Client: The target is a DUF3562 domain-containing protein from Micrococcales, possibly just one domain of it: MNPQEEDRAVAKVIDRLAEKFPESPRVRIEQAVHEQQEALAGNPVRDYVPVLIEHAAKDRLRSLASS

The starting design is an antibody Fv: VH: QVQLQQSGAELMNPGASVKISCKSTGYVSFRGAVEWVKQRPGHGLEWMGEIYLNSGKTNHNEKFKGKAIFTADASSNTAYMELSSLTSEDSAVYYCARGKGILSGLGTYWGQGTLVTVSA VL: DVLMTQTPLSLPVSLGDQASISCRSSQTLLLSEGLNVLEWYLQKPGQSPKLLIYKASNRASGVPDRVSGSGSGTDFTLKISRVEAEDLGVYYCFQYLHSPYTFGGGTKLEIK

Computed backbone of the complex, before any changes:
Amino acid sequence: MNPQEEDRAVAKVIDRLAEKFPESPRVRIEQAVHEQQEALAGNPVRDYVPVLIEHAAKDRLRSLASS
Amino acid sequence: QVQLQQSGAELMNPGASVKISCKSTGYVSFRGAVEWVKQRPGHGLEWMGEIYLNSGKTNHNEKFKGKAIFTADASSNTAYMELSSLTSEDSAVYYCARGKGILSGLGTYWGQGTLVTVSA
Amino acid sequence: DVLMTQTPLSLPVSLGDQASISCRSSQTLLLSEGLNVLEWYLQKPGQSPKLLIYKASNRASGVPDRVSGSGSGTDFTLKISRVEAEDLGVYYCFQYLHSPYTFGGGTKLEIK
């Protein structure tokens, strides 16, 4: 997966998370995604990065919504 | 050479409806939503709302609920805004805007604006 | 709604002067440590707005070093160290932490 394909995939992750968490501000969703993207920046296998971002960011956003 | 291309100026009668388009071209990482912004002559900028291109989810400024309807066609990278029951208060330039990256601003890219003039 | 109050409304300057524009919000714009959801835009006559500053202090691509942003929470400042002709226009602050997203009323930077 090249960087442009990864960028498009991450944008779709944000779209799906905004739909799943309608009460969360956009910037909170972006922050959760950004944190996971930074955590995976050194990962040499890029094809699963968007899936891993979505899973971890979703868990983070659920935790924030419950507190 | 990223560009948001808006549809052309409209001269409208009171009570009519108008639909404005905003097409994204070139490579852009379109994170988040397309923003719609109103600017009346001699006034500042006013956020109207946003639409996520892929999901179709919308968020409105409550002031514009019932006035503006946002739709999107993800396959053509095009967002639309329909204004209904037009009055002279709707005479303005309408902009679309989009962010580039995560946490890098909502208005990295702006359309050229669409002038809507509602005859008195 | 979050009220964004800009001062001054009009800022007449000579070329080469320093300019300073204040934006005060009625609610905190701090989402988390170091993350203020505050932006600055410049709109020149007849043009679309242009992003200058995001996250209160980060310059957008192509924005010269003489333009800087600072502040946190509810008080924010945009500074231009040496005003050039290309800096003239109306400056807006903008927040998108709280819905509805809101702009400040604008500050017109113009020649004396």
């Amino acid at each position: 997966m090249n960087p442009q394909e990864e960028d498009r995939a991450v944008a779709k992750v944000i779209d799906r998370l905004a739909e799943k968490f309608p009460e969360s501000p956009r910037v909170r969703i972006e922050q959760a995604v950004h944190e996971q993207q930074e955590a995976l920046a050194g990962n040499p296998v890029r094809d699963y990065v968007p899936v891993l971002i979505e899973h971890a960011a979703k868990d983070r956003l659920r935790s924030l919504a419950s507190s | 050479q990223v560009q948001l291309q808006q549809s052309g100026a409209e001269l409208m009668n009171p009570g009519a409806s108008v639909k404005i388009s905003c097409k994204s071209t070139g490579y852009v990482s379109f994170r988040g939503a397309v923003e719609w912004v109103k600017q009346r002559p001699g006034h500042g900028l006013e956020w109207m709302g946003e639409i996520y291109l892929n999901s179709g989810k919308t968020n409105h400024n409550e002031k514009f609920k019932g006035k503006a309807i946002f739709t999107a066609d993800a396959s053509s990278n095009t967002a639309y805004m329909e204004l209904s029951s037009l009055t002279s208060e709707d005479s303005a330039v309408y902009y679309c805007a989009r962010g580039k990256g995560i946490l890098s601003g909502l208005g990295t890219y702006w359309g050229q604006g669409t002038l809507v003039t509602v005859s008195a | 709604d979050v009220l964004m109050t800009q001062t001054p409304l009009s800022l007449p300057v000579s070329l080469g002067d320093q300019a300073s524009i204040s934006c005060r919000s009625s609610q905190t714009l701090l989402l988390s440590e170091g993350l203020n959801v505050l932006e600055w835009y410049l709109q020149k006559p007849g043009q679309s707005p242009k992003l200058l500053i995001y996250k209160a202090s980060n310059r957008a691509s192509g924005v010269p070093d003489r333009v800087s942003g600072s502040g946190s929470g509810t008080d924010f400042t945009l500074k231009i160290s040496r005003v050039e002709a290309e800096d003239l226009g109306v400056y807006y602050c903008f927040q998108y932490l709280h819905s509805p997203y809101t702009f400040g009323g604008g500050t017109k930077l113009e020649i004396k």

How does it sit?

Consultant: All structures here are computed, and every verdict on binding is a prediction from scoring a modelled interface. Binder residues carry HC or LC, numbered sequentially along each chain; the others are the target's.

The Fv covers a mostly helical surface. In CDR-H1, HC Y27 and HC R31 engage D7, while CDR-H2 lies along D15 to P22. HC E35 and HC E50 form salt bridges with R26. CDR-H3 rests against I14, R26, E30, V33 and H34, and the light chain covers V27, R28 and Q31.

Client: What does HC N54Y do in CDR-H2?

Consultant: The score is essentially unchanged. The asparagine's side-chain hydrogen bond to D15 goes, the backbone one stays, and the ring reaches A11 and K12. Broader packing may offset the lost bond. The starting design remains the current lead.

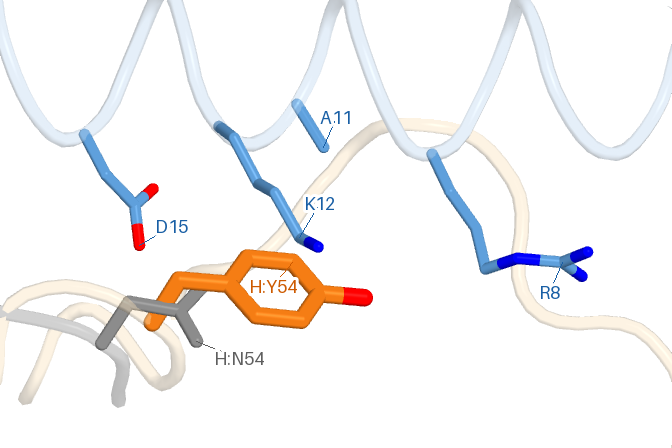
HC N54Y beside A11, K12 and D15, with the old side chain gray, the new one orange and target residues blue. Here and below, any dashes link polar atoms that lie close in one sampled model; some don't hold up in repeat predictions, and the text doesn't count them.

Client: And HC Y27L, in CDR-H1?

Consultant: That variant is inferior by the score. Tyrosine packs against Q4 and hydrogen-bonds to D7, whereas leucine only grazes Q4. The HC R31 salt bridge to D7 and the HC N54 backbone bond to D15 also go, so the cost may be spread across the interface.

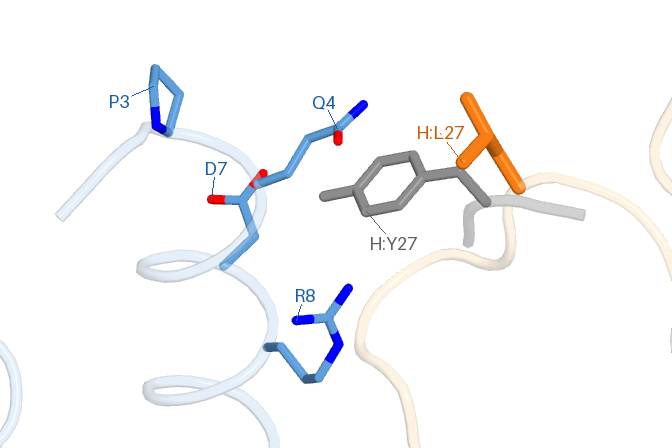
HC Y27L with Q4 and D7.

Client: What about HC G32S, in the same loop?

Consultant: The modelled interaction gets stronger, making this the current lead. Glycine skims D15 and R26, and serine holds no lasting contact. However, HC F30 now packs against D7 and R8 and makes a backbone hydrogen bond to D7, although both salt bridges to R26 are lost. Serine is less flexible than glycine and may act by reshaping the loop.

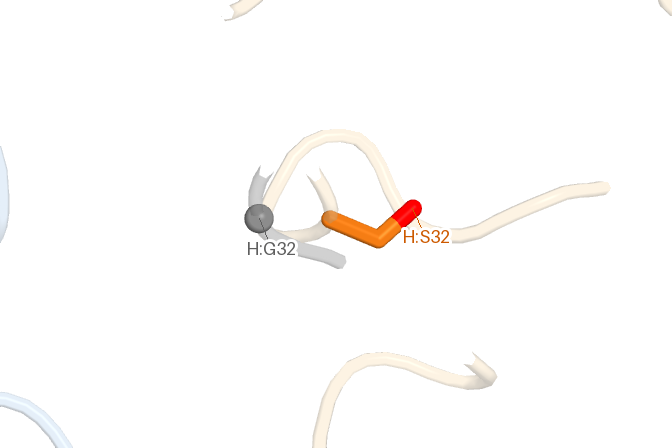
HC G32S, with the old binder laid onto the new pose and no target residue near enough to draw.

Client: Next door, HC R31P?

Consultant: Superior by the score, so it joins HC G32S in the current lead. Arginine lies against V10, A11 and I14 and hydrogen-bonds to Q37; proline only brushes R26 and E30. The pose shifts, giving up some CDR-H1 contacts with D7 and R8, but HC S32 now hydrogen-bonds to D15 and both R26 salt bridges return. Proline's restricted backbone plausibly favors this arrangement.

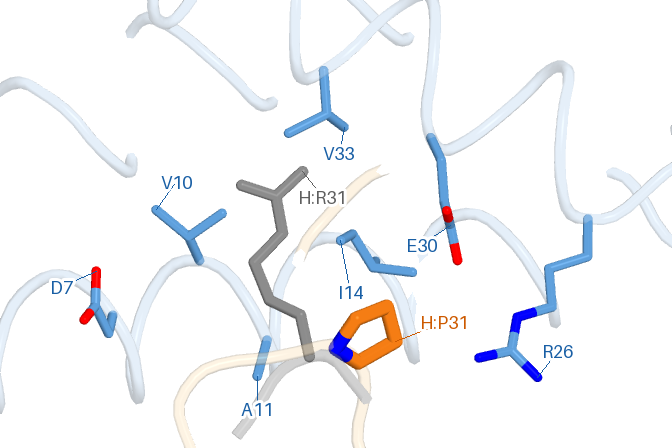
HC R31P among V10, A11, I14, R26 and E30.

Client: How does HC I102L fare in CDR-H3?

Consultant: It scores about level, and the current lead stands. Leucine keeps isoleucine's packing on I14 and E30 and adds V33 and H34. Both suit this partly hydrophobic patch, but the extra reach brings no clear gain.

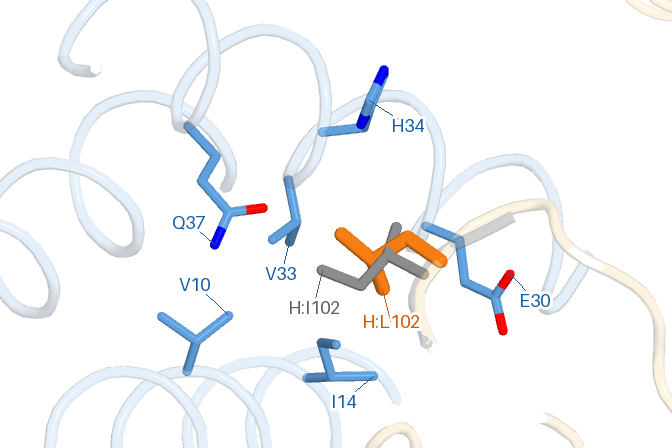
HC I102L near I14, E30, V33 and H34.

Client: Back in CDR-H2, HC S55Y?

Consultant: The modelled interaction gets much weaker. Serine sits lightly beside D15 and E19. Tyrosine packs on A11, K12 and D15 and hydrogen-bonds to the R8 backbone, but the pose moves, breaking the R26 salt bridges and the bond from HC S32 to D15. The ring seems to fit only at the expense of more valuable contacts.

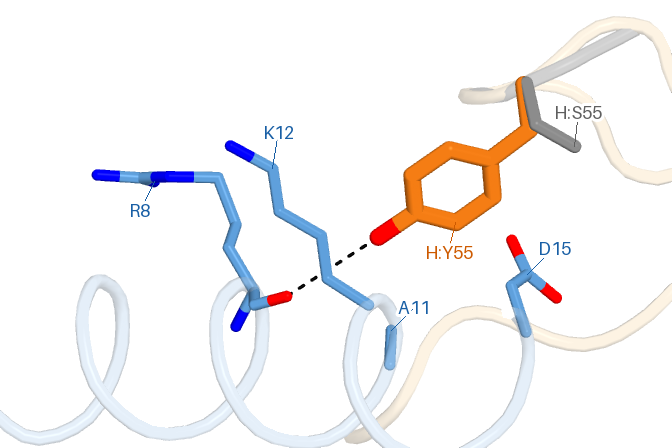
HC S55Y with R8, A11, K12 and D15, the old binder laid onto the new pose.

Client: And HC S29L in CDR-H1?

Consultant: By the score, it is far inferior. Either residue packs against D7, so the local contact explains little. Farther along, HC S32 and the HC N54 backbone lose their hydrogen bonds to D15, suggesting that the bulkier residue disturbs how the loops sit.

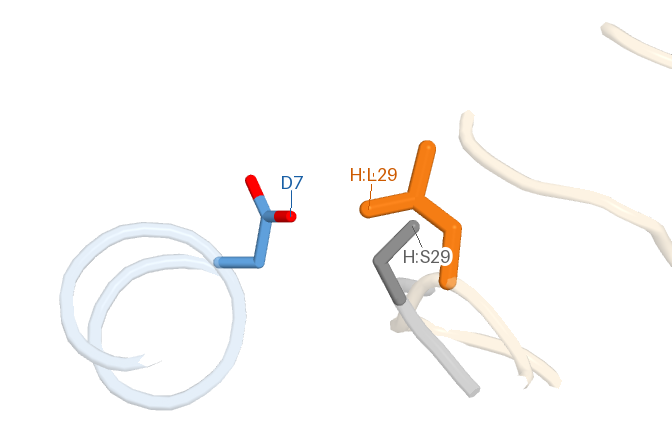
HC S29L next to D7.

Client: What happens with HC E50G and HC L103I together?

Consultant: This variant is far inferior by the score, and its placement on the target is uncertain. In the current lead, HC E50 pairs with R26, while HC L103 packs on E30, Q31 and H34 and bonds to E30 through its backbone. Glycine removes a charge, and isoleucine branches closer to the backbone. Either could be responsible.

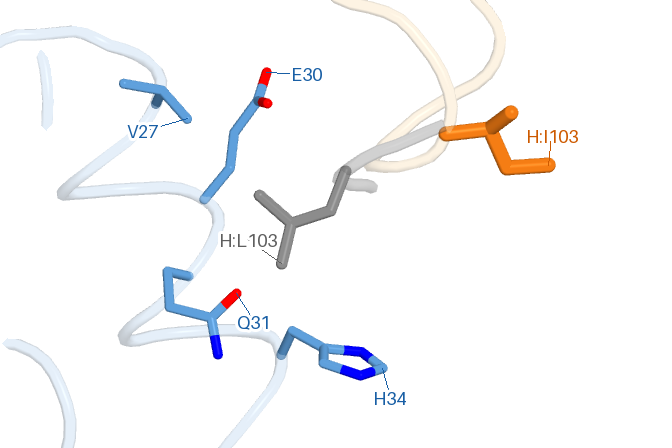
HC L103I, one of the paired replacements, with E30, Q31 and H34.

Client: How about HC L106E with LC Y96I?

Consultant: The modelled interaction weakens sharply, with no reliable pose to inspect. The original leucine in CDR-H3 rests on R26, and the tyrosine in CDR-L3 on V27. Glutamate might seem a natural partner for R26, but it could crowd the acids already there; isoleucine, meanwhile, has less reach than tyrosine. Their effects cannot be separated.

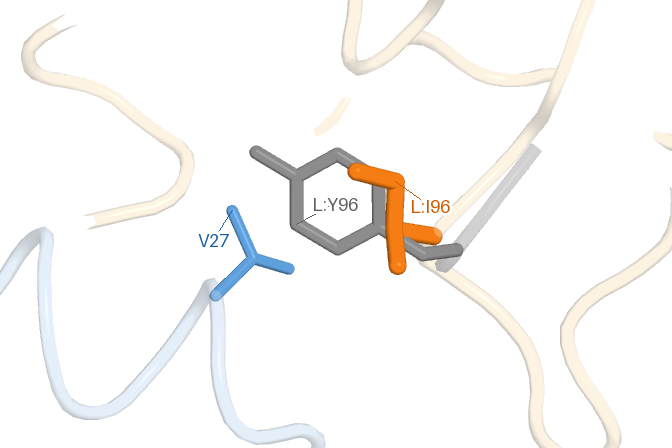
LC Y96I, one of the paired replacements, beside V27.

Client: What does HC F30Y do?

Consultant: It makes the modelled interaction weaker. Phenylalanine hardly reaches A11 in the current lead, and tyrosine packs against it, so the contacts don't explain the decline.

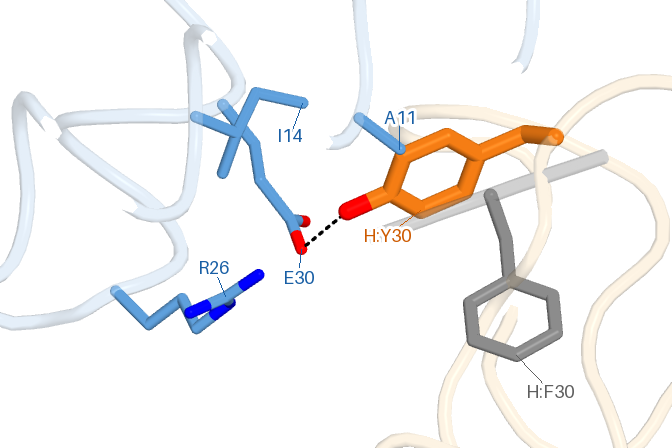
HC F30Y with A11, I14, R26 and E30.

Client: Suppose HC N54Y and HC I102L are combined?

Consultant: The pair is superior by the score and is carried into the current lead. HC Y54 trades the side-chain bond to D15 for packing that includes A11, keeping the backbone bond. HC L102 extends to V33 and H34. HC Y52 also gains R26 and HC S55 settles against D15, though LC L35 leaves Q31. Each replacement was neutral alone, but HC N54Y was assessed only in the starting design, so the gain could reflect either cooperation or the altered CDR-H1.

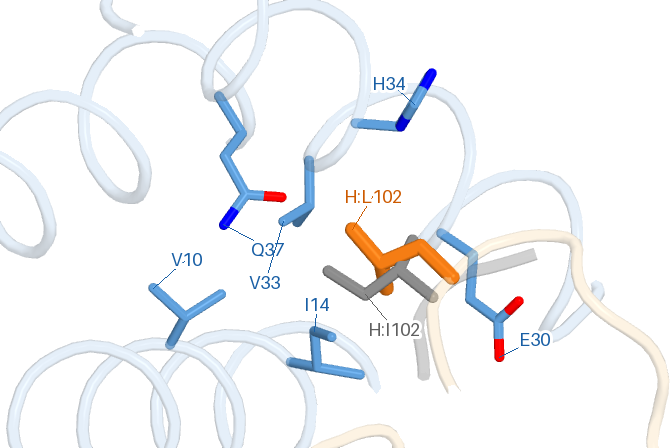
HC I102L, one of the paired replacements, among I14, E30, V33 and H34.

Client: Then HC L102K?

Consultant: A much weaker modelled interaction results. Lysine abandons I14, V33 and H34 and lies by R26, V27 and E30, with a backbone hydrogen bond to E30. HC F30, which in the current lead packs on V10, A11 and I14, loses those contacts too. A charged side chain probably suits this hydrophobic patch poorly.

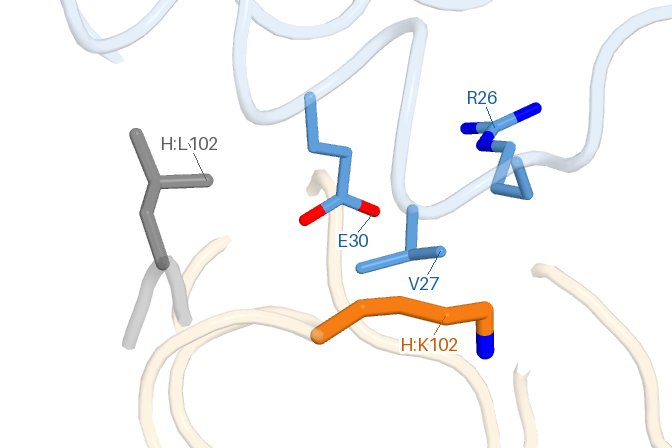
HC L102K with R26, V27 and E30, the old binder laid onto the new pose.

Client: And HC S104E, also in CDR-H3?

Consultant: It comes out inferior by the score. Serine has no persistent contact, and glutamate just reaches E30, where like charges may repel. Despite new hydrogen bonds from CDR-H2, the HC E35 salt bridge to R26 and the HC S32 bond to D15 are lost.

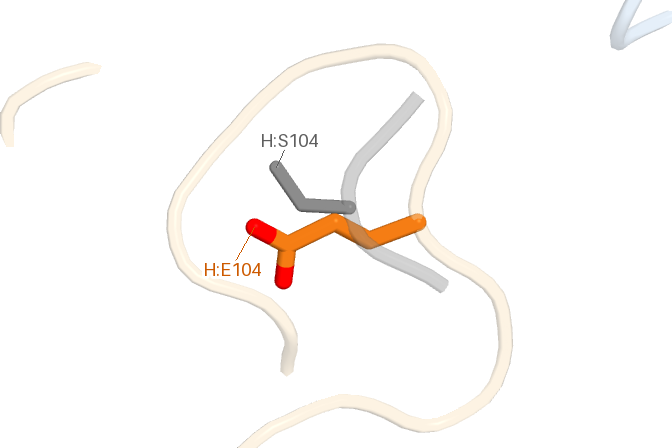
HC S104E, with no target residue close enough to draw.

Client: What about HC F30R?

Consultant: The modelled interaction holds roughly steady, so phenylalanine stays. Arginine keeps the packing on D7, V10 and A11, loses I14, and adds a salt bridge to D7 and a hydrogen bond to Q37. HC Y27 lets go of Q4 and D7, so gains and losses appear to cancel.

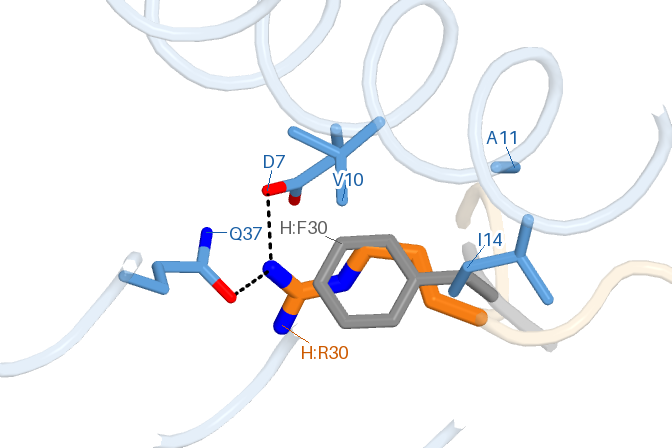
HC F30R among D7, V10, A11, I14 and Q37.

Client: And HC Y27T?

Consultant: There is no appreciable change in the score, and the current lead stands. Threonine gives up tyrosine's packing on Q4 and D7 and its hydrogen bond. Those contacts therefore look dispensable here, even though leucine was inferior in the starting design.

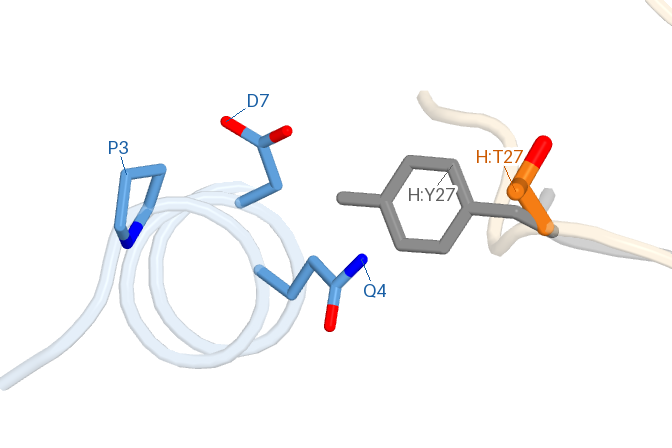
HC Y27T near Q4 and D7.

Client: What of HC F30T together with LC S99Y?

Consultant: That variant is far inferior by the score. Threonine merely brushes A11, where phenylalanine spans D7 to I14. In CDR-L3, tyrosine grazes R26, replacing a serine with no regular contact. The HC E50 salt bridge goes, as does HC K57's packing on A18 and E19. Lost packing or crowding near R26 could be the cause, and neither replacement is isolated.

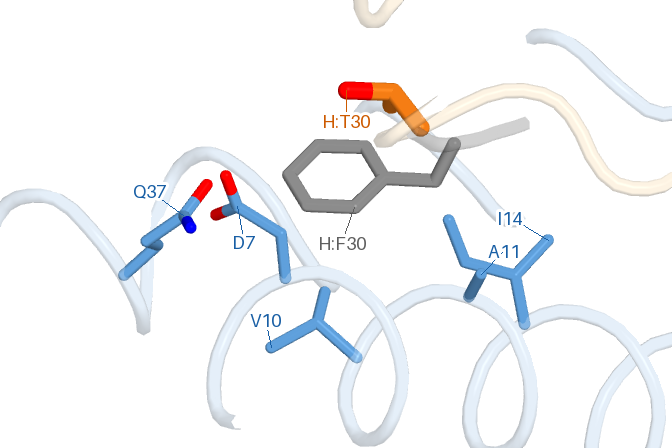
HC F30T, one of the paired replacements, with D7, V10, A11 and I14.

Client: Which design is best overall?

Consultant: The one carrying HC R31P, HC G32S, HC N54Y and HC I102L. It is far superior to the start by the score, and its interface is predicted with confidence: VH: QVQLQQSGAELMNPGASVKISCKSTGYVSFPSAVEWVKQRPGHGLEWMGEIYLYSGKTNHNEKFKGKAIFTADASSNTAYMELSSLTSEDSAVYYCARGKGLLSGLGTYWGQGTLVTVSA VL: DVLMTQTPLSLPVSLGDQASISCRSSQTLLLSEGLNVLEWYLQKPGQSPKLLIYKASNRASGVPDRVSGSGSGTDFTLKISRVEAEDLGVYYCFQYLHSPYTFGGGTKLEIK

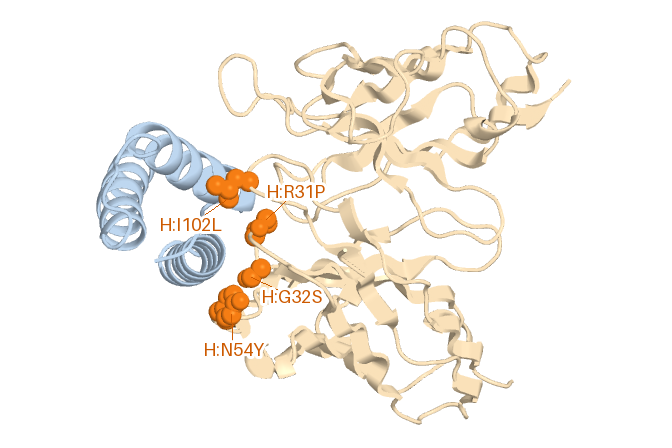
The whole final complex, target pale blue and binder pale orange, with side chains that differ from the start as orange spheres.

Client: So what does this target want from a binder?

Consultant: The predictions favor hydrogen bonds to D15, from HC S32 and the backbones of HC Y54 and HC S55, with proline at HC 31 apparently setting the loop. They also favor the acids HC E35 and HC E50 around R26, although one variant improves without those bridges.

Packing supplies the rest: an aliphatic residue at HC 102 against I14, V33 and H34, phenylalanine or arginine at HC 30 along V10 and A11, and, in this setting, tyrosine at HC 54. HC L103, HC L106 and LC Y96 cover E30, R26 and V27 respectively and are sensible to keep, though their individual worth is unresolved. HC 27 tolerates threonine in the best design.

The predictions disfavor lysine at HC 102, glutamate at HC 104, tyrosine at HC 30, and bulk in place of the serines at HC 29 and HC 55. Above all, they argue against new local contacts that cost the existing ones at D15 and R26.